The target is a DUF2158 domain-containing protein: MSFEPGDTVQLKSGGPLMTVEQVGKAAMTGEDTVWCVWFEKVGSRQARQEATFRPTSLEKSSPSYGGSFSVSRA

The starting nanobody, numbered sequentially along its chain, is: QVQLVESGGGLVQAGGSLRLSCAASRYTSSRYVSAWFRRAPGKEREFVAAINWSGSRTYYADSVKGRFTISRDHAKNTVSLQMNSLRPEDTAVYYCAIAETPFDDVPIDGLKYWGQGTRVTVSA

Folding the sequences together gives this model.
């Protein structure tokens, strides 16, 4: 799975929708890494959140991308 | 254009210590992440250590944890690598590199400024 800046993604295990800012090997780990950002509501404000992930932990997910929600019947 | 100059390399016996320094050739007001890499003959360049702008986060390759310490001095615009308990496998040319960034980490290919390297030789 390859990602590009601007992709919308989420953890395969679930979690918030995130936007990819950067992709590459991280300087501090040497591992393939995806830099993601998103906003969380904190009281009446939005707080910018950021985190890094391994590419294998993420899947593309884009409501505005025209992609569909995979709905499990289980 | 920023130039980085490493110093402090040399020949040392196994078990010894060296302190490498990396100085920027000009002042920049931008925040940056700093890292040390090394390249042994015939091998790929490998990550050694990194430090964020504030110095609050440091990262080390497993092969150097507990032996090497990265630090920075904003007043001198320098980053240092204290190398203790040196082993022959630490023999390499050591390079410092920086990336201007507001983040605490950066892709390796975002490290745009590299020094010329300083040679470290650790004899048995």
């Amino acid at each position: 799975m390859s990602f590009e800046p601007g992709d919308t993604v989420q953890l395969k295990s679930g979690g918030p929708l995130m936007t990819v800012e950067q992709v590459g090997k991280a300087a501090m780990t040497g591992e393939d890494t995806v830099w993601c950002v998103w906003f969380e509501k904190v009281g009446s404000r939005q707080a910018r959140q950021e985190a890094t992930f391994r590419p294998t932990s993420l899947e593309k997910s884009s409501p505005s991308y025209g992609g569909s929600f995979s709905v499990s019947r289980a | 254009q920023v130039q980085l100059v490493e110093s402090g390399g040399g020949l040392v016996q196994a078990g010894g210590s060296l302190r490498l320094s990396c100085a920027a050739s000009r002042y920049t007001s931008s925040r940056y992440v700093s890292a040390w890499f090394r390249r042994a003959p015939g091998k790929e360049r490998e990550f050694v250590a990194a430090i964020n702008w504030s110095g609050s986060r440091t990262y080390y390759a497993d092969s150097v944890k507990g032996r090497f310490t990265i630090s920075r001095d904003h007043a001198k615009n320098t980053v240092s690598l204290q190398m203790n308990s040196l082993r022959p496998e630490d023999t390499a040319v050591y390079y410092c590199a920086i990336a201007e960034t507001p983040f605490d980490d950066v892709p390796i290919d975002g490290l745009k400024y590299w020094g010329q390297g300083t040679r470290v030789t650790v004899s048995a």

All structures and binding outcomes here are computed predictions, and none has been tested by experiment.

## Design 1: P107W

P107W, in the nanobody's CDR3 loop, lowers predicted affinity relative to the starting design. The original proline rests against target Q22 and W35, whereas the tryptophan variant has no reliably predicted binding position. Proline is compact and restricts the backbone, so a large indole may both crowd the site and change the loop's shape. The starting design remains the current lead.

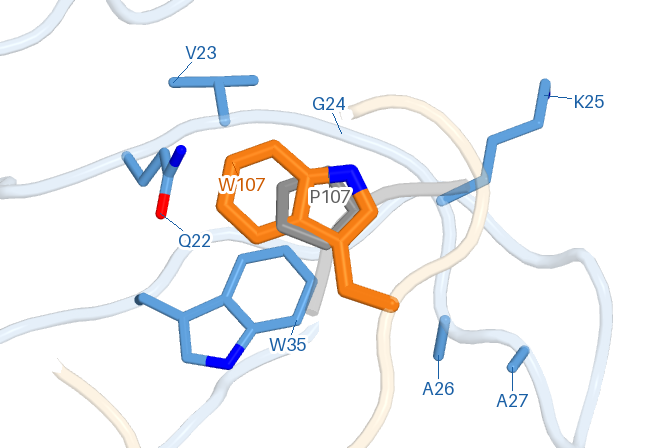
P107W near target Q22, K25 and W35, with the old side chain in gray, the new one in orange and target residues in blue. Throughout, dashed lines are the polar contacts of just the one model drawn; some don't hold up in repeat predictions, and the text doesn't count them.

## Design 2: F103E and I108E

Predicted affinity is lower with the CDR3 substitutions F103E and I108E. In the current lead, F103 touches target E50, while I108 lies along target K25, A26 and A27 and forms a backbone-to-backbone hydrogen bond with K25. The variant cannot be placed with confidence. Repulsion between binder E103 and target E50 is plausible, but the effects of the two substitutions cannot be separated.

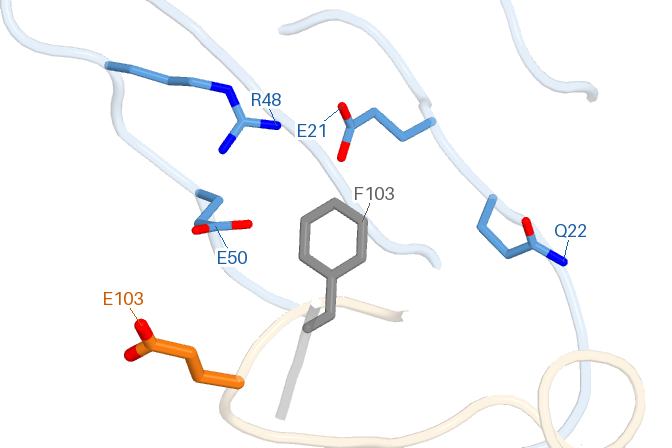
F103E with target E21, Q22, R48 and E50.

## Design 3: D105V

D105V in CDR3 leaves predicted affinity about the same. The aspartate contacts target A26 and M28 and hydrogen-bonds to the backbone of A27 and M28. Valine keeps only the A26 contact among these, and its own backbone forms a hydrogen bond to target W35. Nearby, binder V106 gains contact with target M28, and binder I108 loses its packing against target K25. The gains and losses appear to balance, and the current lead is unchanged.

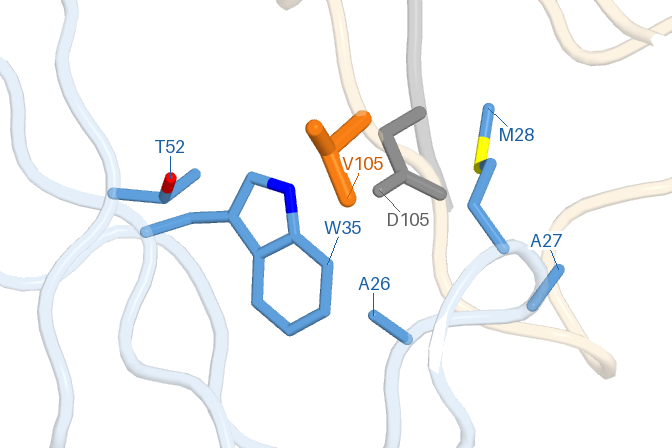
D105V among target A26, A27, M28, W35 and T52.

## Design 4: P107L

With P107L, predicted affinity falls. Leucine is nonpolar and smaller than tryptophan, yet the proline's fit against target Q22 and W35 again gives way to an uncertain complex. Hydrophobic character alone seems insufficient here, perhaps because leucine lacks the ring that constrains the backbone.

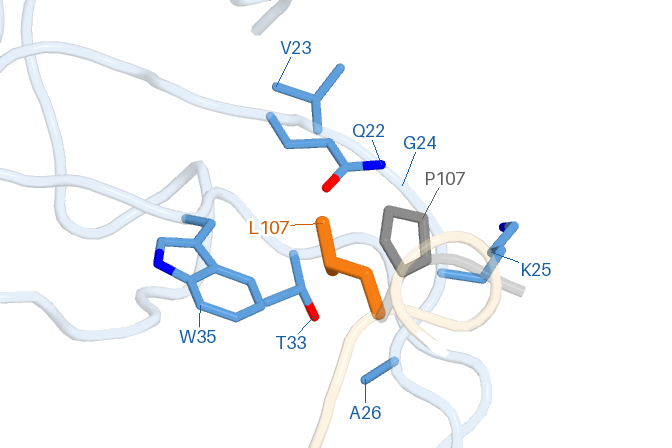
P107L beside target Q22 through A26 and W35.

## Design 5: V106L

The CDR3 substitution V106L gives lower predicted affinity. The valine's main chain hydrogen-bonds to the main chain of target A27, and no dependable arrangement emerges for the leucine variant. Leucine has the same backbone groups but branches farther out along its side chain. Valine's branch at the beta carbon favors an extended backbone, which may help align that bond.

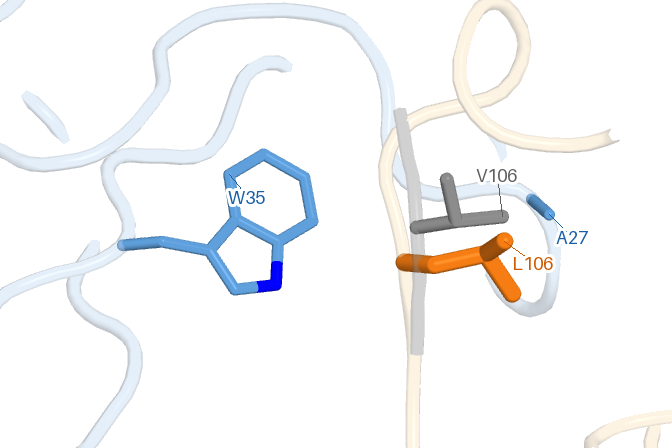
V106L with target A27 and W35.

## Design 6: P107Y

P107Y lowers predicted affinity. The modelled complex is too uncertain to show whether tyrosine replaces the proline's contacts with target Q22 and W35. An aromatic ring can stack against a tryptophan, but it needs room and a suitable angle, and this position may offer neither.

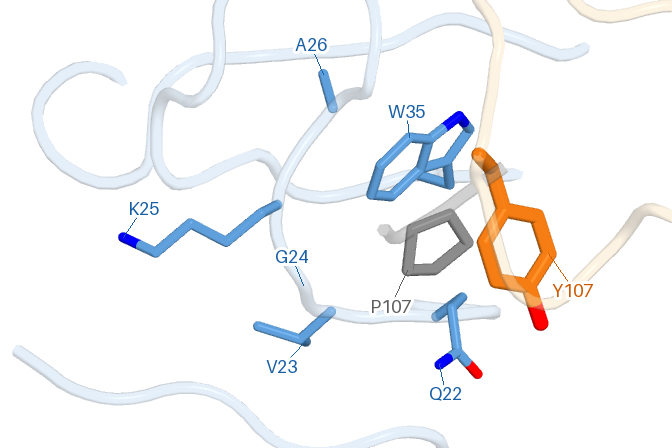
P107Y near target Q22, G24, K25 and W35.

## Design 7: D104I

Predicted affinity drops with D104I in CDR3. The aspartate only grazes target M28, yet the isoleucine variant has no well-defined placement on the target. So slight a contact does not explain the loss. The aspartate may instead support the loop's conformation or suit a position exposed to water.

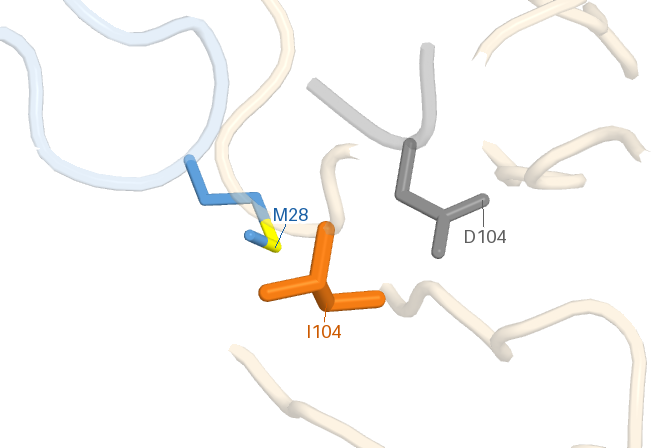
D104I next to target M28.

## Design 8: V106F and P107I

Together, V106F and P107I yield lower predicted affinity. They replace both the valine that pairs its backbone with target A27 and the proline that meets target Q22 and W35, and the resulting binding geometry is unresolved. Neither can be blamed individually, although the result agrees with the earlier losses from larger residues at each position.

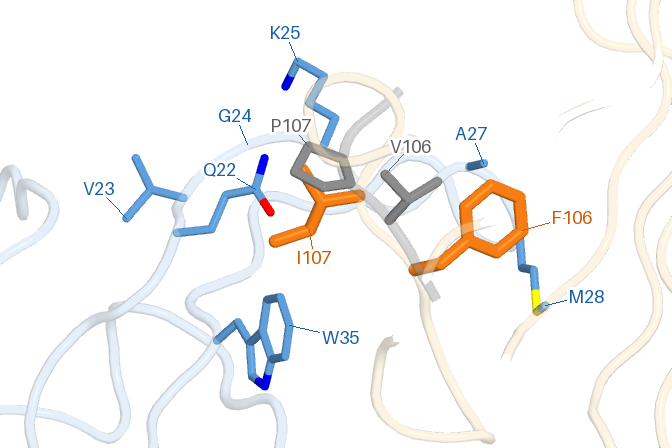
V106F and P107I with target Q22, K25, A27, M28 and W35.

## Design 9: D105Y and I108V

The combination of D105Y and I108V has lower predicted affinity than the current lead. Tyrosine removes the carboxylate that bonds to the backbone of target A27 and M28, while valine shortens the side chain lying along target K25 through A27. The new contacts cannot be read reliably. Since design 3 tolerates losing the carboxylate, the tyrosine's bulk or the shorter residue at 108 seems a likelier cause.

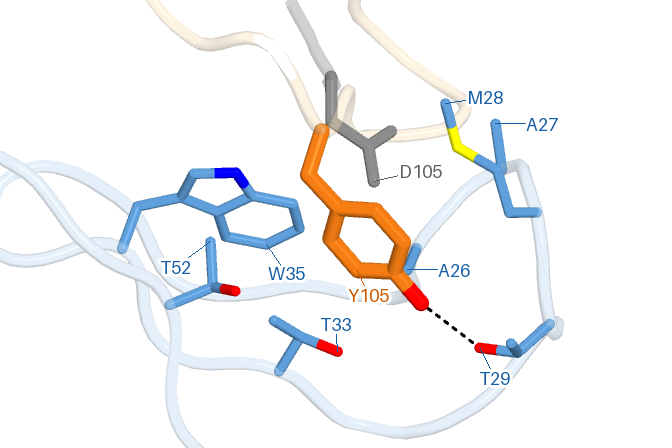
D105Y among target A26, A27, M28, W35 and T52.

## Design 10: I51V

Predicted affinity is essentially unchanged by I51V in CDR2. Isoleucine and valine each make only glancing contact with target M28, so trimming one carbon probably removes little from the interface. The substitution is not carried forward.

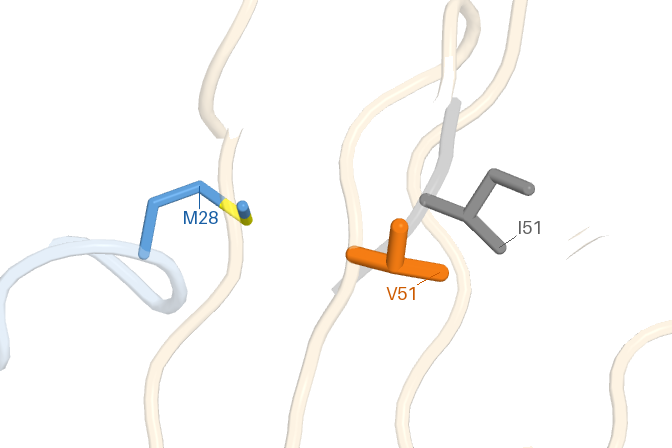
I51V near target M28.

## Design 11: F103T and I108A

Pairing F103T with I108A reduces predicted affinity. Both side chains shrink, one where the binder meets target E50 and the other where it follows target K25 through A27, and the variant finds no convincing position on the target. Lost contact surface at either site could be responsible. The starting design is still the current lead.

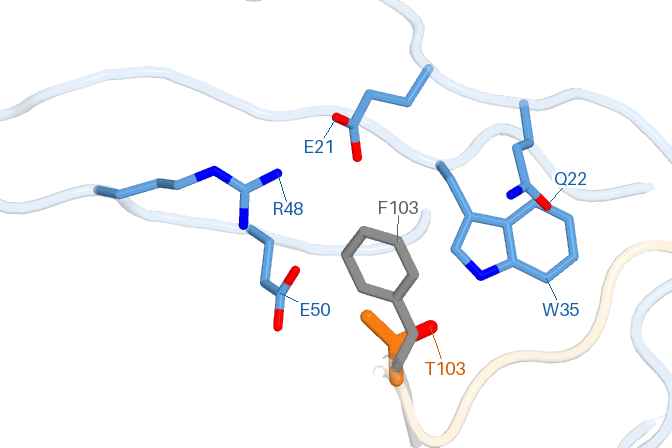
F103T, with the variant laid onto the earlier design's pose, near target E21, Q22, W35, R48 and E50.

## Design 12: I108Q

I108Q makes predicted affinity much higher. Glutamine preserves the backbone hydrogen bond with target K25 and the contacts with K25 and A27. Where isoleucine simply rests against target A26, glutamine hydrogen-bonds to that residue's backbone. CDR2 also engages more fully, with binder A50 and Y59 reaching target A27 and binder R57 reaching target M28.

A target loop can offer polar backbone groups even where its side chains are nonpolar. Glutamine appears well suited to such a surface, since its methylene groups can pack while its neutral amide forms a hydrogen bond. This design becomes the current lead.

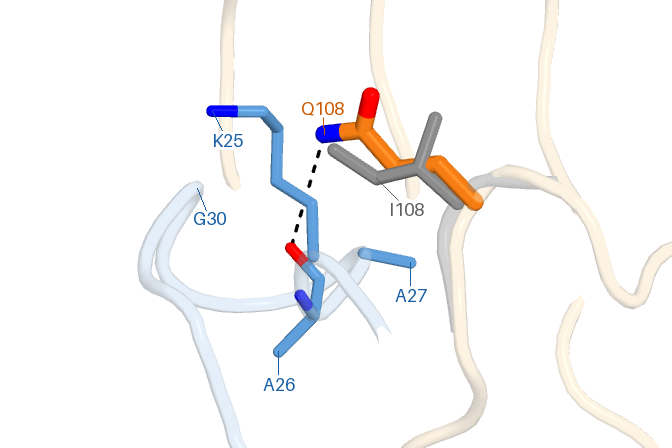
I108Q with target K25, A26, A27 and G30.

## Design 13: I51L and F103R

Adding I51L and F103R to the new lead gives much lower predicted affinity. Binder position 51 stays at the fringe of target M28. In the current lead, F103 lies across target W35, V37, E50 and A51, and arginine trades this broad contact for a salt bridge with E50. Binder L111 gains contact with target A27, but binder F47 and A50 lose it, and binder R57 leaves target M28.

The salt bridge probably fails to repay the lost aromatic packing, though a contribution from I51L cannot be excluded. Neither substitution is kept.

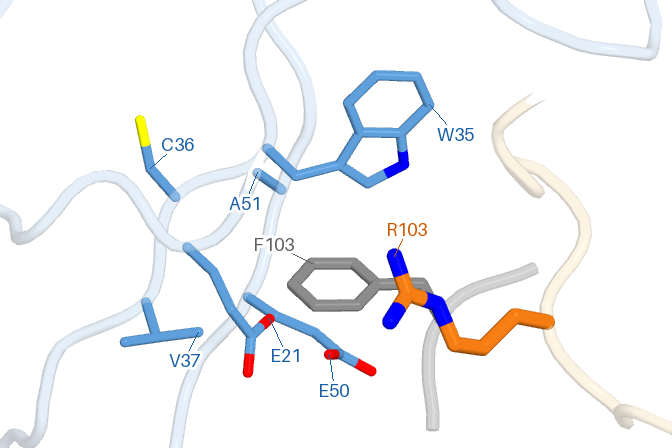
F103R near target W35, V37, E50 and A51.

## Design 14: D105V and L111F

Predicted affinity is higher with D105V and L111F, both in CDR3. At binder position 105, valine gives up the aspartate's hydrogen bonds to the backbone of target A27 and M28, along with its packing against M28 and W35. It retains the contact with target A26 and its own backbone's bond to W35, and adds contact with target T52. At binder position 111, leucine has no steady partner, whereas phenylalanine reaches target A27.

Elsewhere, binder F47 and V106 gain contact with target M28 as binder R57 loses it, and binder A50 and Y59 no longer meet target A27. The neutral result of D105V in design 3 suggests a role for the new aromatic contact, but that design lacks Q108, so the credit stays with the pair. Both substitutions join I108Q in the current lead.

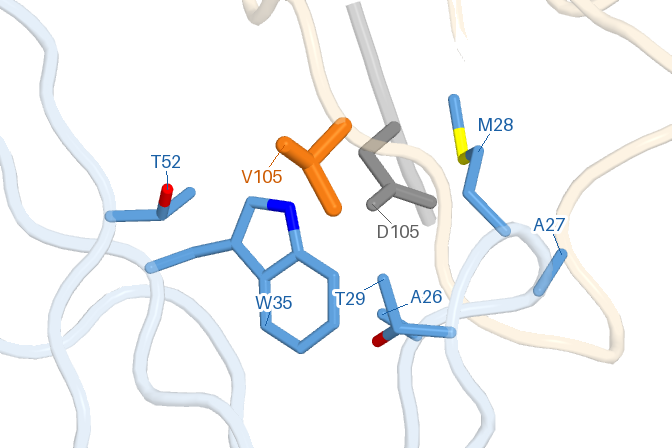
D105V beside target A26, A27, M28, W35 and T52.

## Design 15: P102K and V105Y

The CDR3 substitutions P102K and V105Y lower predicted affinity sharply. Binder P102 sits against target E50, while lysine only brushes target R48 and E50 and forms no salt bridge. Tyrosine at binder position 105 keeps the contact with target T52 and the backbone bond to W35, and exchanges contact with target A26 for M28 and W35.

The larger side chain thus finds new partners without the design benefiting. Loss of proline's rigidity, an awkward fit for tyrosine, or both may account for the result, and the current lead stands.

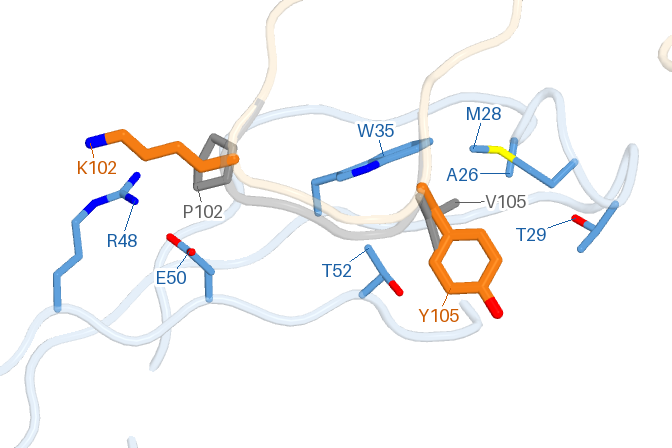
P102K and V105Y with target A26, M28, W35, R48, E50 and T52.

## Design 16: F103R

On its own, F103R results in lower predicted affinity. The current lead's phenylalanine covers a patch on the target's strands made of W35, C36, V37, E50, A51 and T52. Arginine keeps contact with W35 but otherwise turns to target E21 for a salt bridge and Q22 for a hydrogen bond. Binder P102 loses target E50, and binder V105 loses target A26 while gaining packing against W35.

This design isolates position 103. It suggests that a flat, nonpolar ring is worth more here than new polar bonds, whose partners must first shed water. F103 is retained.

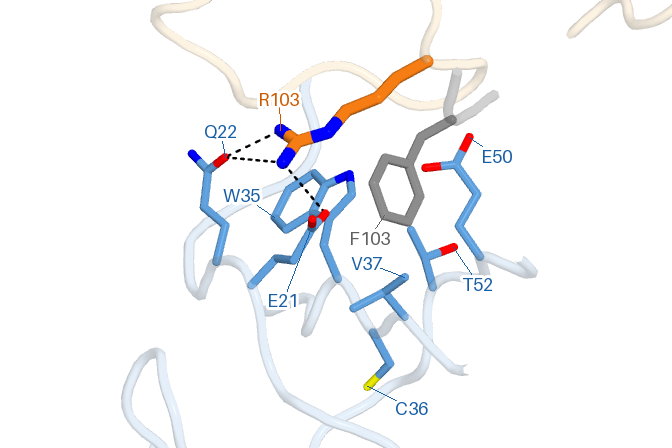
F103R among target E21, Q22, W35, V37, E50 and T52.

## Design 17: F103G and Q108I

Predicted affinity is far lower when F103G is combined with Q108I. Glycine leaves the target's strand patch without its covering ring and offers only a backbone hydrogen bond to E50. Binder V105 also loses contact with target A26.

The restored isoleucine makes the same contacts with target K25 and A27 as the current lead's glutamine, whose earlier bond to target A26 is no longer evident. The contacts therefore point toward the missing ring, but design 12 indicates that reversing I108Q could be costly too. Neither substitution is carried forward.

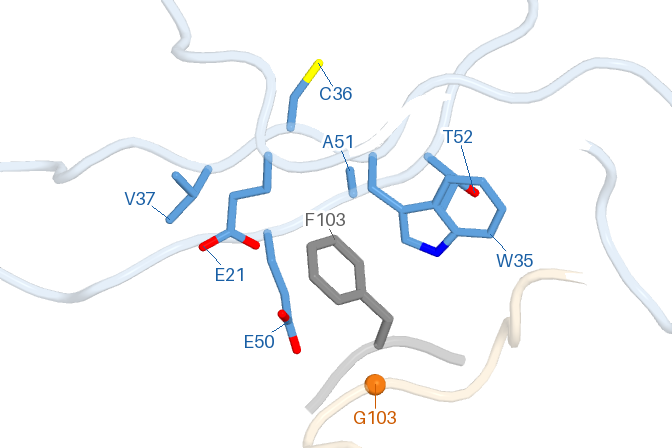
F103G near target W35, C36, V37, E50, A51 and T52.

## Design 18: Y59L

Y59L in CDR2 lowers predicted affinity. Both tyrosine and leucine lie against target M28. Around them, binder F111 gains contact with M28 and binder Q108 loses contact with target A27. Methionine often interacts favorably with aromatic rings, which may give tyrosine an advantage, although the contacts alone do not settle the cause. The current lead keeps Y59.

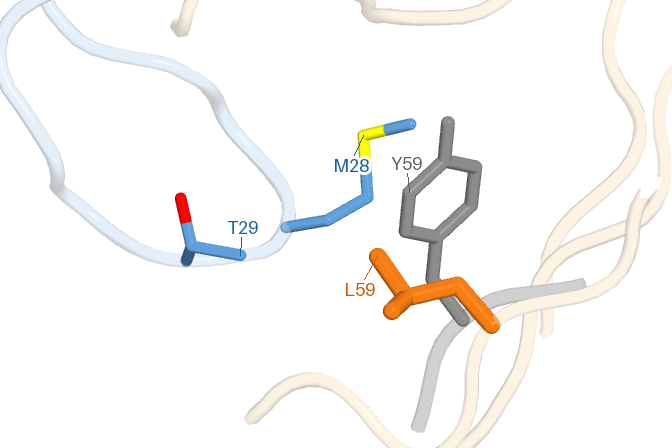
Y59L beside target M28 and T29.

## Design 19: V106W

With V106W, predicted affinity is much lower. The valine pairs its backbone with target A27 and touches target M28, while the tryptophan variant yields no trustworthy bound structure. As with leucine at this position, extra bulk or the loss of beta branching may disturb the close approach of the two backbones.

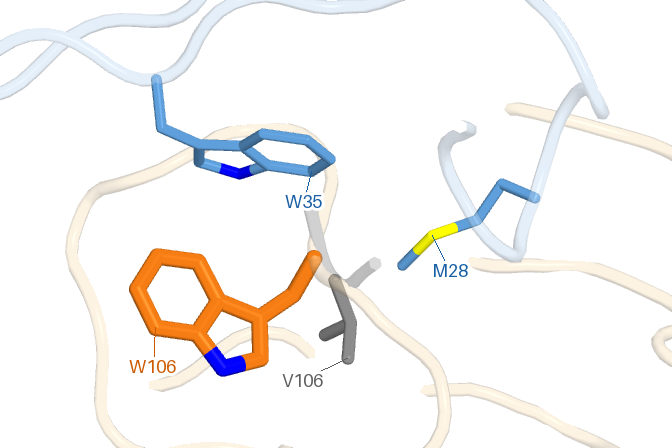
V106W with target M28 and W35.

## The final design

The best design overall is design 14, which carries D105V, I108Q and L111F. Its predicted affinity is much higher than that of the starting nanobody, and its interface is modelled with moderate confidence.

Its sequence is: QVQLVESGGGLVQAGGSLRLSCAASRYTSSRYVSAWFRRAPGKEREFVAAINWSGSRTYYADSVKGRFTISRDHAKNTVSLQMNSLRPEDTAVYYCAIAETPFDVVPQDGFKYWGQGTRVTVSA

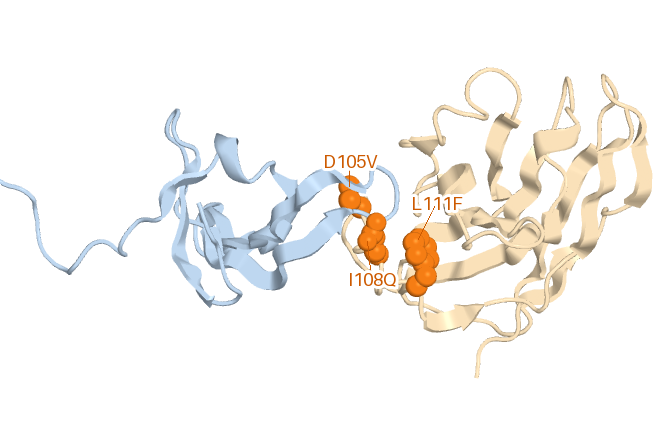
The final complex, with the target in pale blue, the binder in pale orange and the side chains changed by D105V, I108Q and L111F as orange spheres.

## What this target wants from a binder

The predictions favor a CDR3 that follows the target's backbone from K25 to M28 and covers the neighboring strand surface around W35. Binder V106 and Q108 supply the backbone pairing, with P107 between them against target Q22 and W35. The preferred side chains are a small beta-branched valine at 106, proline at 107 and a neutral, polar glutamine at 108. That glutamine is the only substitution shown to raise predicted affinity by itself.

On the strand surface, the predictions favor an aromatic ring at binder position 103. Around target A27 and M28, the modelled interface uses a largely aromatic set of binder residues: framework F47, CDR2 A50 and Y59, and CDR3 F111. Tyrosine is preferred to leucine at 59, and F111 is favored in combination with a compact valine at 105.

The predictions argue against larger residues at binder positions 106 and 107, against isoleucine in place of D104, and against trading the F103 ring for a charge, even one that forms a salt bridge. Small residues at 103, lysine at 102 and tyrosine at 105 also accompany lower predicted affinity, though each appears only alongside another substitution.